Client: A phenylalanine in one of the target's loops stands out at this site. The target is a DUF4878 domain-containing protein from Chitinophagaceae, possibly just one domain of it.

Target sequence: MKKLALLLVASLPLFWACNSNDETSAQQGENDIDAARMFIRSALDGKWKDARRLIVQDPVNVEDLETAERMADRRDALTQRNYREAQITIHDTRKVGDSVSIVTYSNTFKKQKDSVKVVRVGSQWLVDLKYSFPNTNAVQQ

Starting 75-residue minibinder: SLAKLIRKANIAISYARKFVELTKKLAKAIKRLADNDGDDEDEIKQEIKDNISGLIDKVDEILFAFEEMEDILNQ

Folding the sequences together gives this model.
Amino acid sequence: MKKLALLLVASLPLFWACNSNDETSAQQGENDIDAARMFIRSALDGKWKDARRLIVQDPVNVEDLETAERMADRRDALTQRNYREAQITIHDTRKVGDSVSIVTYSNTFKKQKDSVKVVRVGSQWLVDLKYSFPNTNAVQQ
Amino acid sequence: SLAKLIRKANIAISYARKFVELTKKLAKAIKRLADNDGDDEDEIKQEIKDNISGLIDKVDEILFAFEEMEDILNQ
């Protein structure tokens, strides 16, 4: 019990020390797992501006994110708090060539496994939300 | 607005597929509870509760997608 509390205190200063300007830009998905974790954390925290920077910037991805934001805004304050307090578990990463990864994750609040696709765009890894909501029609929207 | 309507329908379909997946997981967990020799009973019961919570969340997500489709049609 006491040593667990000391561990939490020790990790918090490092987190706040990383809160300098320009580090937010440097944390825009340097690898596949980081990109997935940063996006999931941003969504759980309701930080939709941060989440917006972590997705592929096509209009469908932007609309998908705005839909997620509108749904999250309907949650009551207790539910929003539970998501903010939830911890992320990365269960598996399935790599598809050098530029695509499917990251399987869960959180301690909802426990259910889900997957998110990250793709490499230049030197950054970005979330492609279209994987989570695939088009079931061959005709493009 | 048609493109947005189609996108919301695809979102609802995706949530519905996840709902079916969770329903299958729930059925398997219930069978495992029925077959359990005792040591894992509390863990299996917790899995069932988590699956039910996930199913309820999927219903809410599907309903939200339908509400947004309705809003697009009523603008």
């Amino acid at each position: 019990m006491k040593k667990l509390a000391l561990l939490l205190v020790a990790s918090l200063p490092l987190f706040w020390a990383c809160n300098s300007n320009d580090e937010t830009s440097a944390q825009q998905g340097e690898n596949d797992i980081d990109a997935a974790r940063m996006f999931i954390r941003s969504a759980l925290d309701g930080k939709w501006k941060d989440a917006r920077r972590l997705i592929v910037q096509d209009p469908v991805n932007v609309e998908d994110l705005e839909t997620a934001e509108r749904m999250a805004d309907r949650r009551d304050a207790l539910t929003q708090r539970n998501y903010r307090e939830a911890q992320i578990t990365i269960h598996d990463t399935r790599k598809v060539g050098d530029s695509v990864s499917i990251v399987t994750y869960s959180n301690t609040f909802k426990k259910q496994k889900d997957s998110v696709k990250v793709v490499r765009v230049g030197s950054q890894w970005l979330v492609d939300l279209k994987y989570s909501f695939p088009n079931t029609n061959a005709v493009q929207q | 607005s048609l493109a947005k309507l189609i996108r919301k329908a695809n979102i609802a379909i995706s949530y519905a597929r996840k709902f079916v997946e969770l329903t299958k997981k729930l059925a398997k967990a219930i069978k495992r509870l029925a077959d359990n020799d005792g040591d894992d009973e509390d863990e299996i019961k917790q899995e069932i509760k988590d699956n039910i919570s996930g199913l309820i969340d999927k219903v809410d997500e599907i309903l939200f997608a339908f509400e947004e489709m309705e809003d697009i049609l009523n603008q």

How do they meet?

Consultant: All structures and outcomes here are computed predictions, not measurements. That phenylalanine is the target's F133, and the binder's first helix gathers R7, I11, S14 and Y15 around it. On the binder's second helix, F64 lies against target R70, M71 and R74, with acidic residues nearby. Each candidate is compared with the parent, the best design so far.

Client: Any binding benefit from K18R?

Consultant: Yes, a predicted benefit. Arginine keeps this first-helix position's salt bridge to target D114 and adds a hydrogen bond to the backbone of target S132. Its broad guanidinium group probably serves both partners more easily than lysine can. Binder R7 also gains a hydrogen bond to target N135. This becomes the parent.

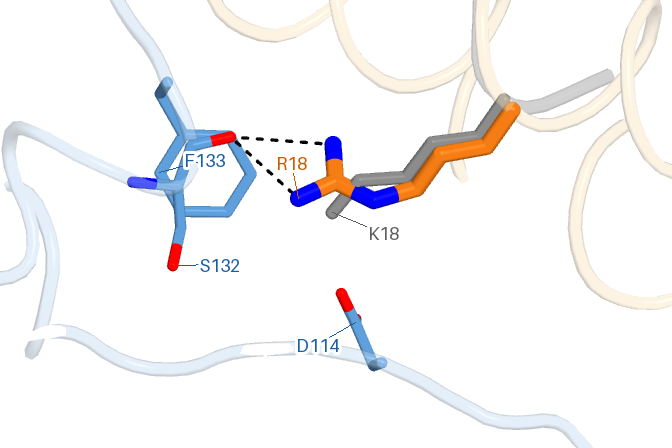
K18R beside target D114, S132 and F133, with the old side chain gray, the new one orange and target residues blue. Throughout, dashed lines are the polar contacts of just the one model drawn; the description keeps to bonds found in a majority of the models.

Client: True or false: with I11E+L22F+E61W+F64L, the binder falls short of the parent.

Consultant: True, it is predicted to bind less well. E11 gives up target F133 and puts negative charge near target D64. F22 still meets target Q112 and W61 reaches target A68 as well as M71, but L64 loses target R70 and R74. The binder shifts, and its R7 leaves F133. No one mutation can be assigned the blame.

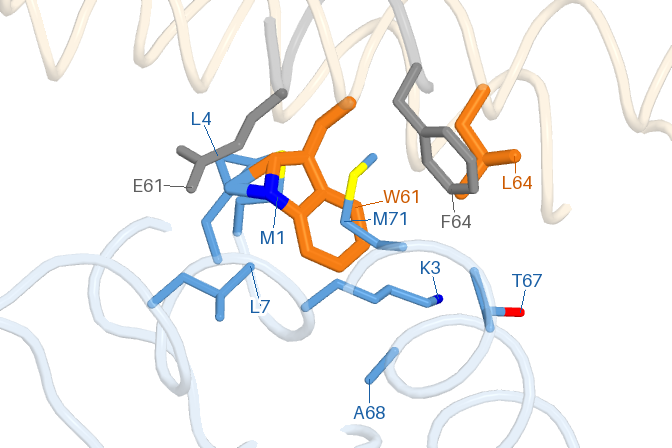
E61W and F64L, with target residues including T67, A68 and M71.

Client: Rate R7A+D57Q: helps, hurts, or neutral?

Consultant: It hurts, in the prediction. Binder R7 lies along target V60 and F133 and pairs with target D64, while binder D57 pairs with target K110. Both salt bridges vanish and the binder docks differently, with A7 by target E63 and Q57 by target L7. These charges may help set the orientation.

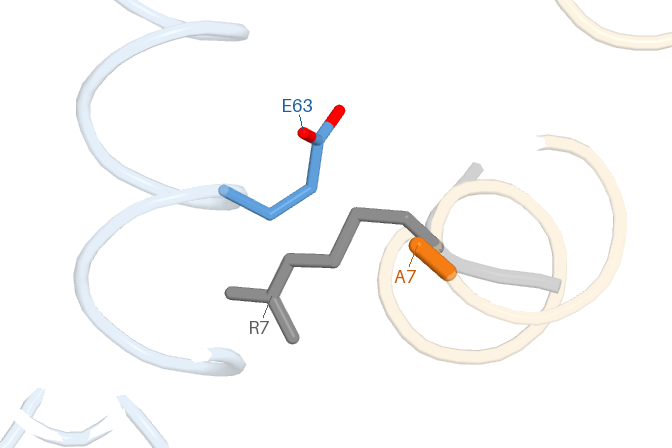
R7A near target E63, with the old binder laid onto the new pose.

Client: Does A65L bring any benefit?

Consultant: No predicted benefit, no harm. Leucine extends from the second helix to target M71, which alanine does not steadily reach. Meanwhile binder R7 and N10 lose hydrogen bonds to target N135 and T136, respectively, perhaps cancelling the gain. The parent stays.

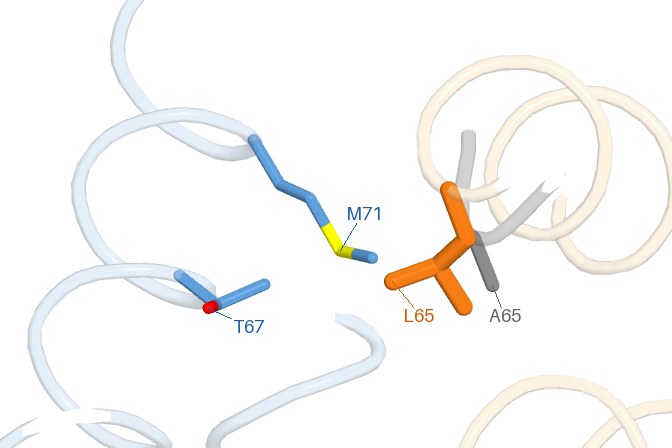
A65L beside target T67 and M71.

Client: True or false: I11M+K28A weakens binding.

Consultant: False; it is expected to bind about as well. The longer, flexible M11 keeps target F133 and adds target D64 and T67. Position 28 has no lasting contact either way. Binder S14 gains a hydrogen bond to target S132, but those from R7 to target N135 and N10 to target T136 go. Neither mutation is kept.

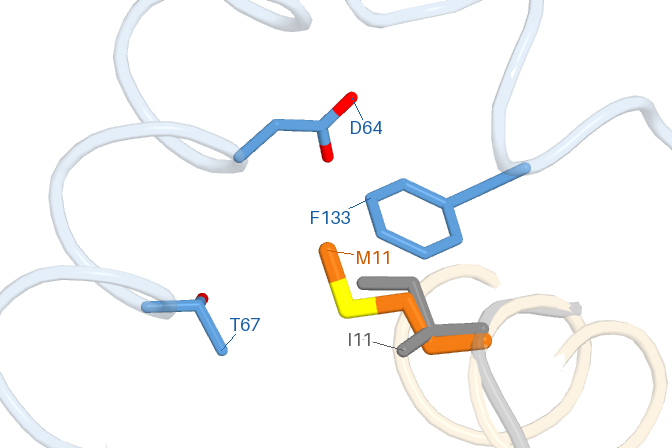
I11M among target D64, T67 and F133.

Client: How would you rate R17L+K25Q+F64D+E68P?

Consultant: It hurts badly, with no reliable binding arrangement predicted. Binder R17 and K25 only graze the target, so I suspect the second helix. There, aspartate replaces the ring resting on target R70, M71 and R74, while proline removes a salt bridge to R70 and may distort the helix.

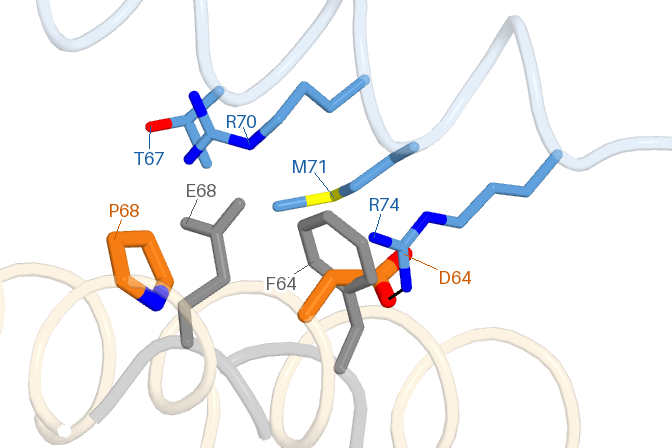
F64D and E68P, with target T67, R70, M71 and R74.

Client: Is anything gained by S14T?

Consultant: No, it's a predicted liability. Threonine still touches target F133, but binder Y15 loses target M71 and binder R7 loses its hydrogen bond to target N135. The extra methyl group may crowd this spot enough to nudge the helix.

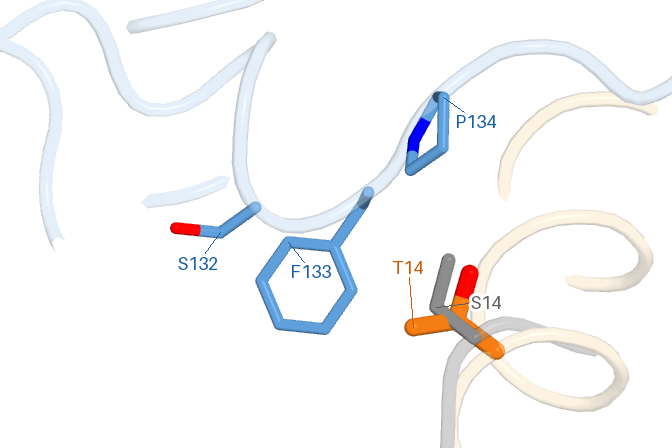
S14T next to target S132, F133 and P134.

Client: True or false: F64L alone binds less well than the parent.

Consultant: True, far less well by prediction, and no dependable pose emerges. Leucine is still hydrophobic, so that property seems insufficient. The broad, flat ring probably covers target M71 and the long side chains of target R70 and R74 in a way a smaller, branched residue cannot.

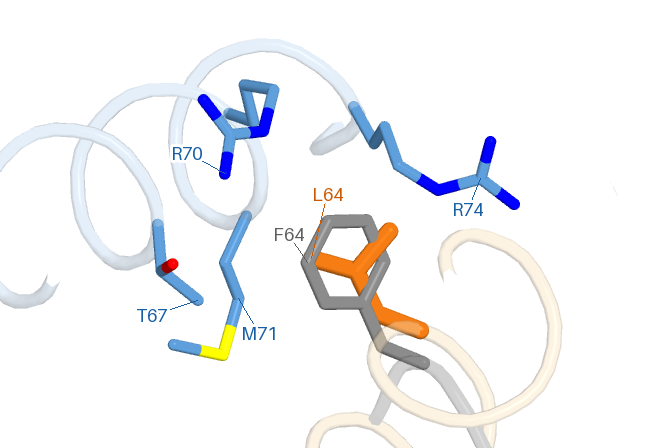
F64L, with target T67, R70, M71 and R74.

Client: Does S53D+E61Q help, hurt, or do neither?

Consultant: It helps predicted binding. On the second helix, position 53 loses serine's hydrogen bond to target K110 without a steady replacement, and Q61 rests on target M71 as glutamate does. The contacts don't explain the gain, though a neutral amide may suit methionine better than a charge. The parent now carries K18R+S53D+E61Q.

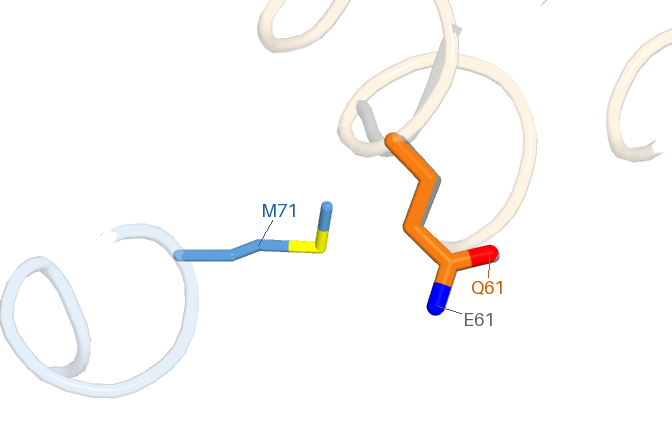
E61Q against target M71.

Client: Any benefit from K4Q+K25H+D57E+E67Q?

Consultant: None; the predicted loss is large. Binder positions 4 and 25 are marginal contacts. E57 trades target K110 for target R75 and Y83, and Q67 drops the salt bridge to target R74. The pose moves and binder R7 comes off target F133, so the new partners apparently don't compensate.

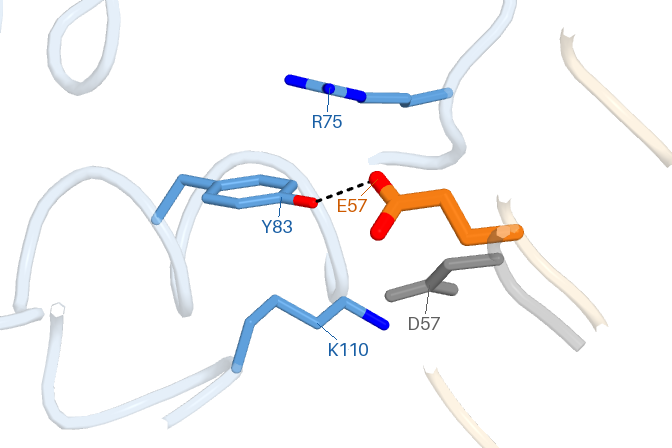
D57E, with target R75, Y83 and K110.

Client: True or false: N10Q+A65L costs binding strength.

Consultant: False; the prediction is about level. Q10 abandons asparagine's hydrogen bonds to target N135 and T136, and L65 just brushes target T67. In a shifted pose, binder R18 leaves target D114 and S132 for the backbone of target K113, while binder R7 finds that of target K130. These exchanges seem to balance, and the parent stays.

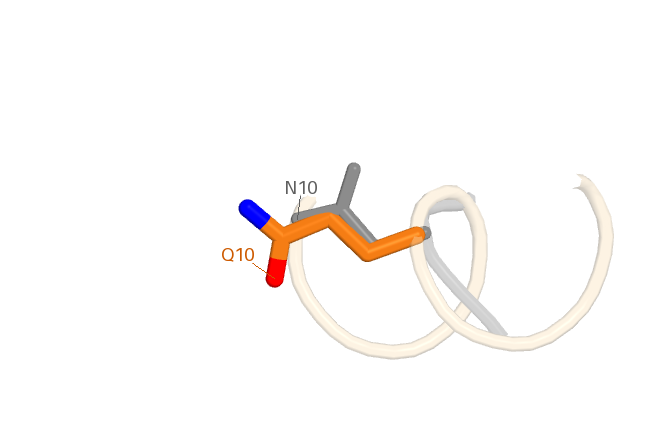
N10Q, with the old binder laid onto the new pose and no target residue close enough to draw.

Client: What's your rating for I11F+N36D?

Consultant: It hurts, as modelled. F11 reaches target D64, T67 and F133, but binder R18 loses its hydrogen bond to target S132. Position 36 sits in a binder loop with no stable target contact. A rigid ring at 11 may fit awkwardly, though its effect isn't isolated.

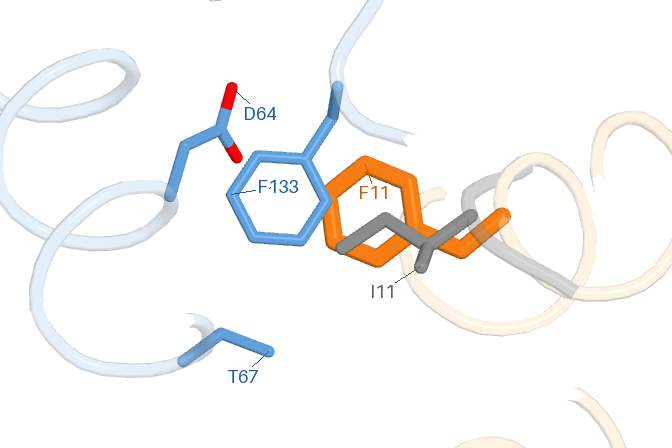
I11F among target D64, T67 and F133.

Client: Does binding gain from I11V+E67D?

Consultant: No, it is predicted to suffer. Both shorter side chains keep their partners, V11 with target F133 and D67 with target R74. Elsewhere, binder R18, L22 and D50 lose contacts with target D114, Q112 and K111, respectively. Shortening may subtly change how the helices sit.

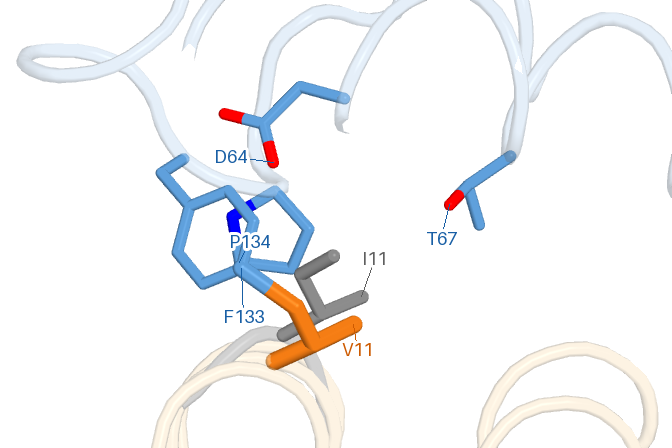
I11V, with target D64, T67, F133 and P134.

Client: True or false: D71K leaves the binder behind the parent.

Consultant: True, predicted binding is weaker. Neither residue at this second-helix position steadily touches the target. Binder F64 gains target T67, but binder N10, Y15 and L22 lose packing contacts. The cause is unclear; added positive charge may be unwelcome on the helix facing target R70 and R74.

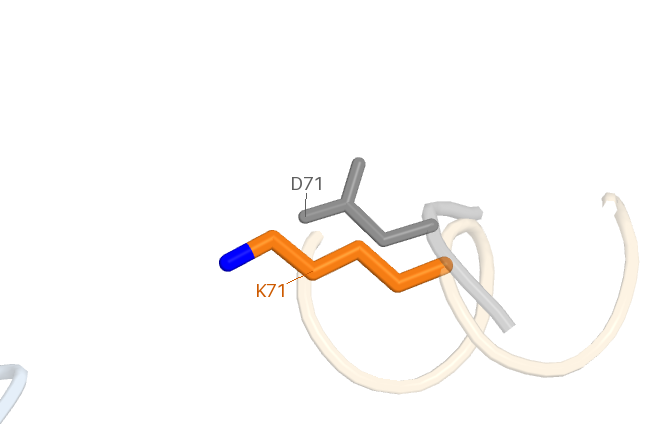
D71K, with no target residue close enough to draw.

Client: Rate N10Q+I11M+N51L+A65L for me.

Consultant: It helps, according to the prediction. Q10 leans on target N135 in place of asparagine's hydrogen bonds, M11 spans target T67 and F133, and L65 meets target M71. L51 gives up a hydrogen bond to target Q112 and hardly reaches it. N10Q, I11M and A65L appear in earlier neutral candidates, so the gain could come from N51L or from the combination. All four enter the parent.

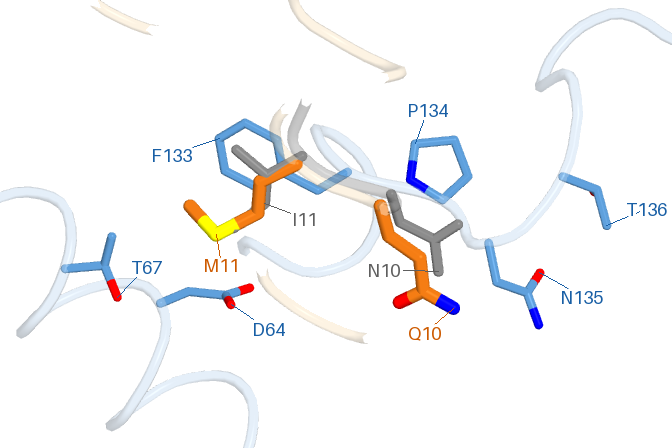
N10Q and I11M, with target residues including T67, F133 and N135.

Client: Is there a benefit in S1D+Q10N+M11L+R18K?

Consultant: None; it's expected to weaken binding. Position 1 stays clear of the target, N10 fails to hold target N135, and L11 only skims target D64. K18 keeps neither target D114 nor S132, and binder S14 slips off target F133. The first helix seems to loosen its hold on that loop.

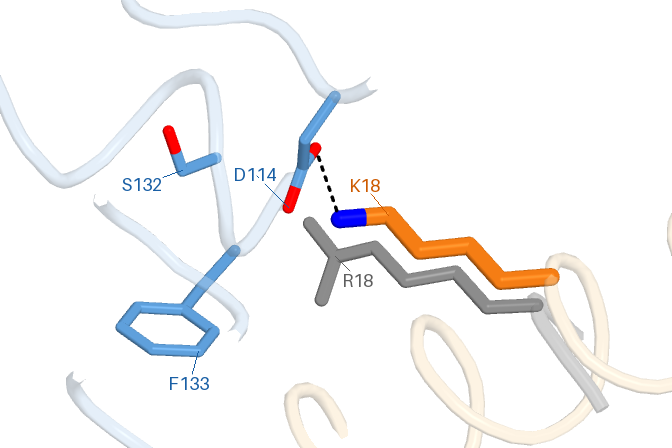
R18K, with target D114, S132 and F133.

Client: True or false: E67Q alone binds less well.

Consultant: False; modelled binding is much the same, although the salt bridge to target R74 disappears. That pair appears dispensable, perhaps because water competes for both charges. It also suggests E67Q alone doesn't account for the large loss with K4Q+K25H+D57E+E67Q. The parent keeps E67.

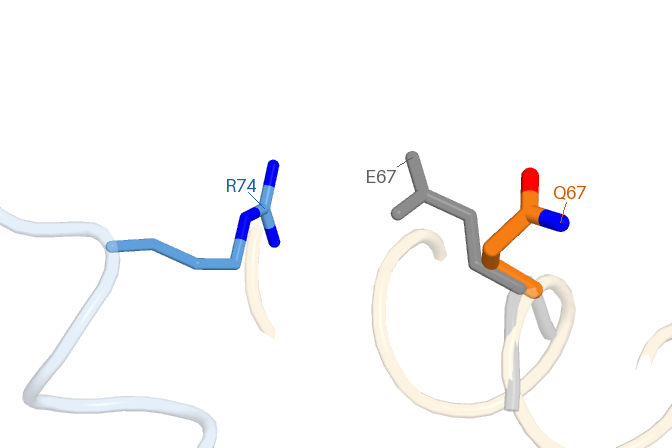
E67Q near target R74.

Client: Helpful, harmful or neutral: R18K+L65K?

Consultant: Very harmful to predicted binding. K18 scarcely reaches target D114. K65 leaves target M71 for target E63 and T67, bringing its charge close to target R70. The binder shifts, and its R7 loses target D64 and F133. A new salt bridge to E63 seems poor compensation for so much disruption.

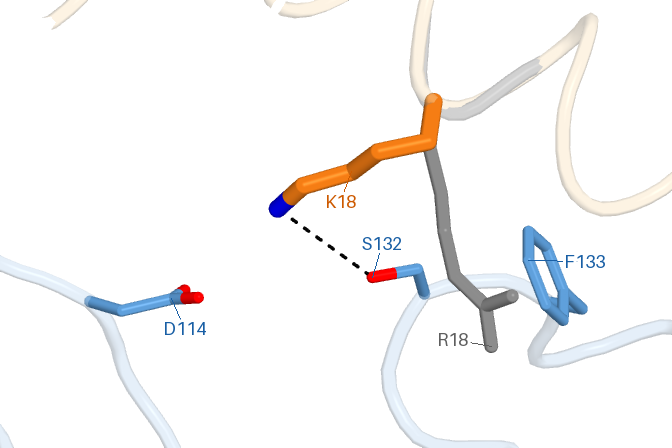
R18K, with the old binder laid onto the new pose and target D114, S132 and F133.

Client: Any benefit from Q61L?

Consultant: No, it's a predicted liability. Leucine contacts target M71 just as glutamine does, so the contacts offer no explanation. A hydrophobic partner evidently doesn't guarantee that a more hydrophobic residue fits better.

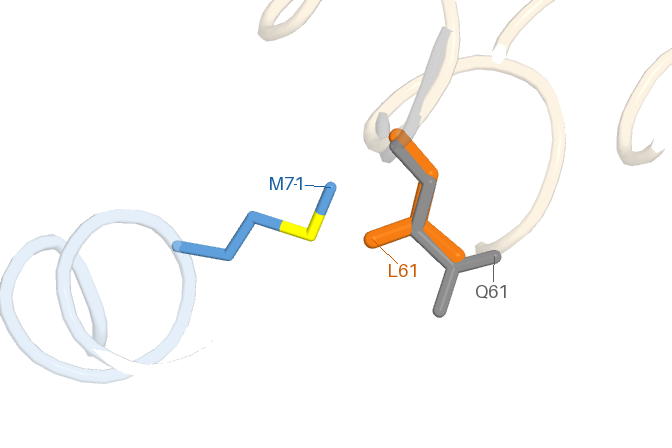
Q61L against target M71.

Client: Which design comes out best overall?

Consultant: The one carrying N10Q+I11M+K18R+N51L+S53D+E61Q+A65L. It is predicted to bind far better than the start, with a confidently modelled interface in which binder D53 now joins D57 in pairing with target K110.

Its sequence: SLAKLIRKAQMAISYARRFVELTKKLAKAIKRLADNDGDDEDEIKQEIKDLIDGLIDKVDQILFLFEEMEDILNQ

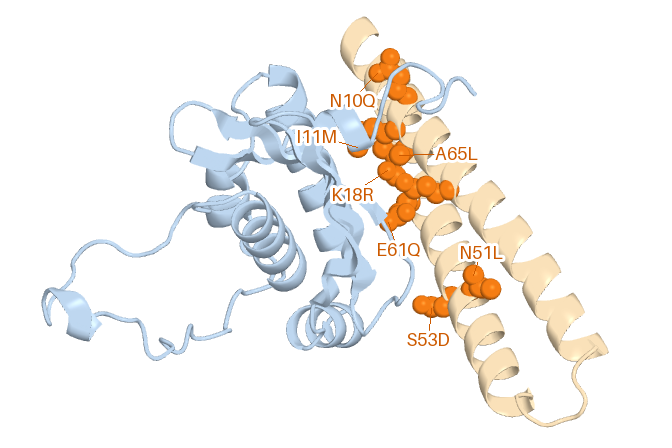
The final complex, with the target pale blue, the binder pale orange and side chains that differ from the start as orange spheres.

Client: So what does this target want from a binder?

Consultant: The predictions favor two packed patches, supported by complementary charges. Around target F133, they favor binder R7, which also pairs with target D64, a small serine at 14, and Y15. Methionine or isoleucine works at 11. Arginine at 18 does better than lysine, reaching both target D114 and the S132 backbone.

Around target M71, the strongest evidence is for phenylalanine at binder position 64, accompanied by glutamine at 61 and leucine at 65. Binder aspartates at 50, 53 and 57 complement target K110 and K111, while the charge at binder 67 looks optional.

The predictions argue against leucine at binder 61 or 64, threonine at 14 and lysine at 71. Be wary too of removing R7 or D57, placing an acid at 11 or putting lysine at 65, although those appear only alongside other mutations.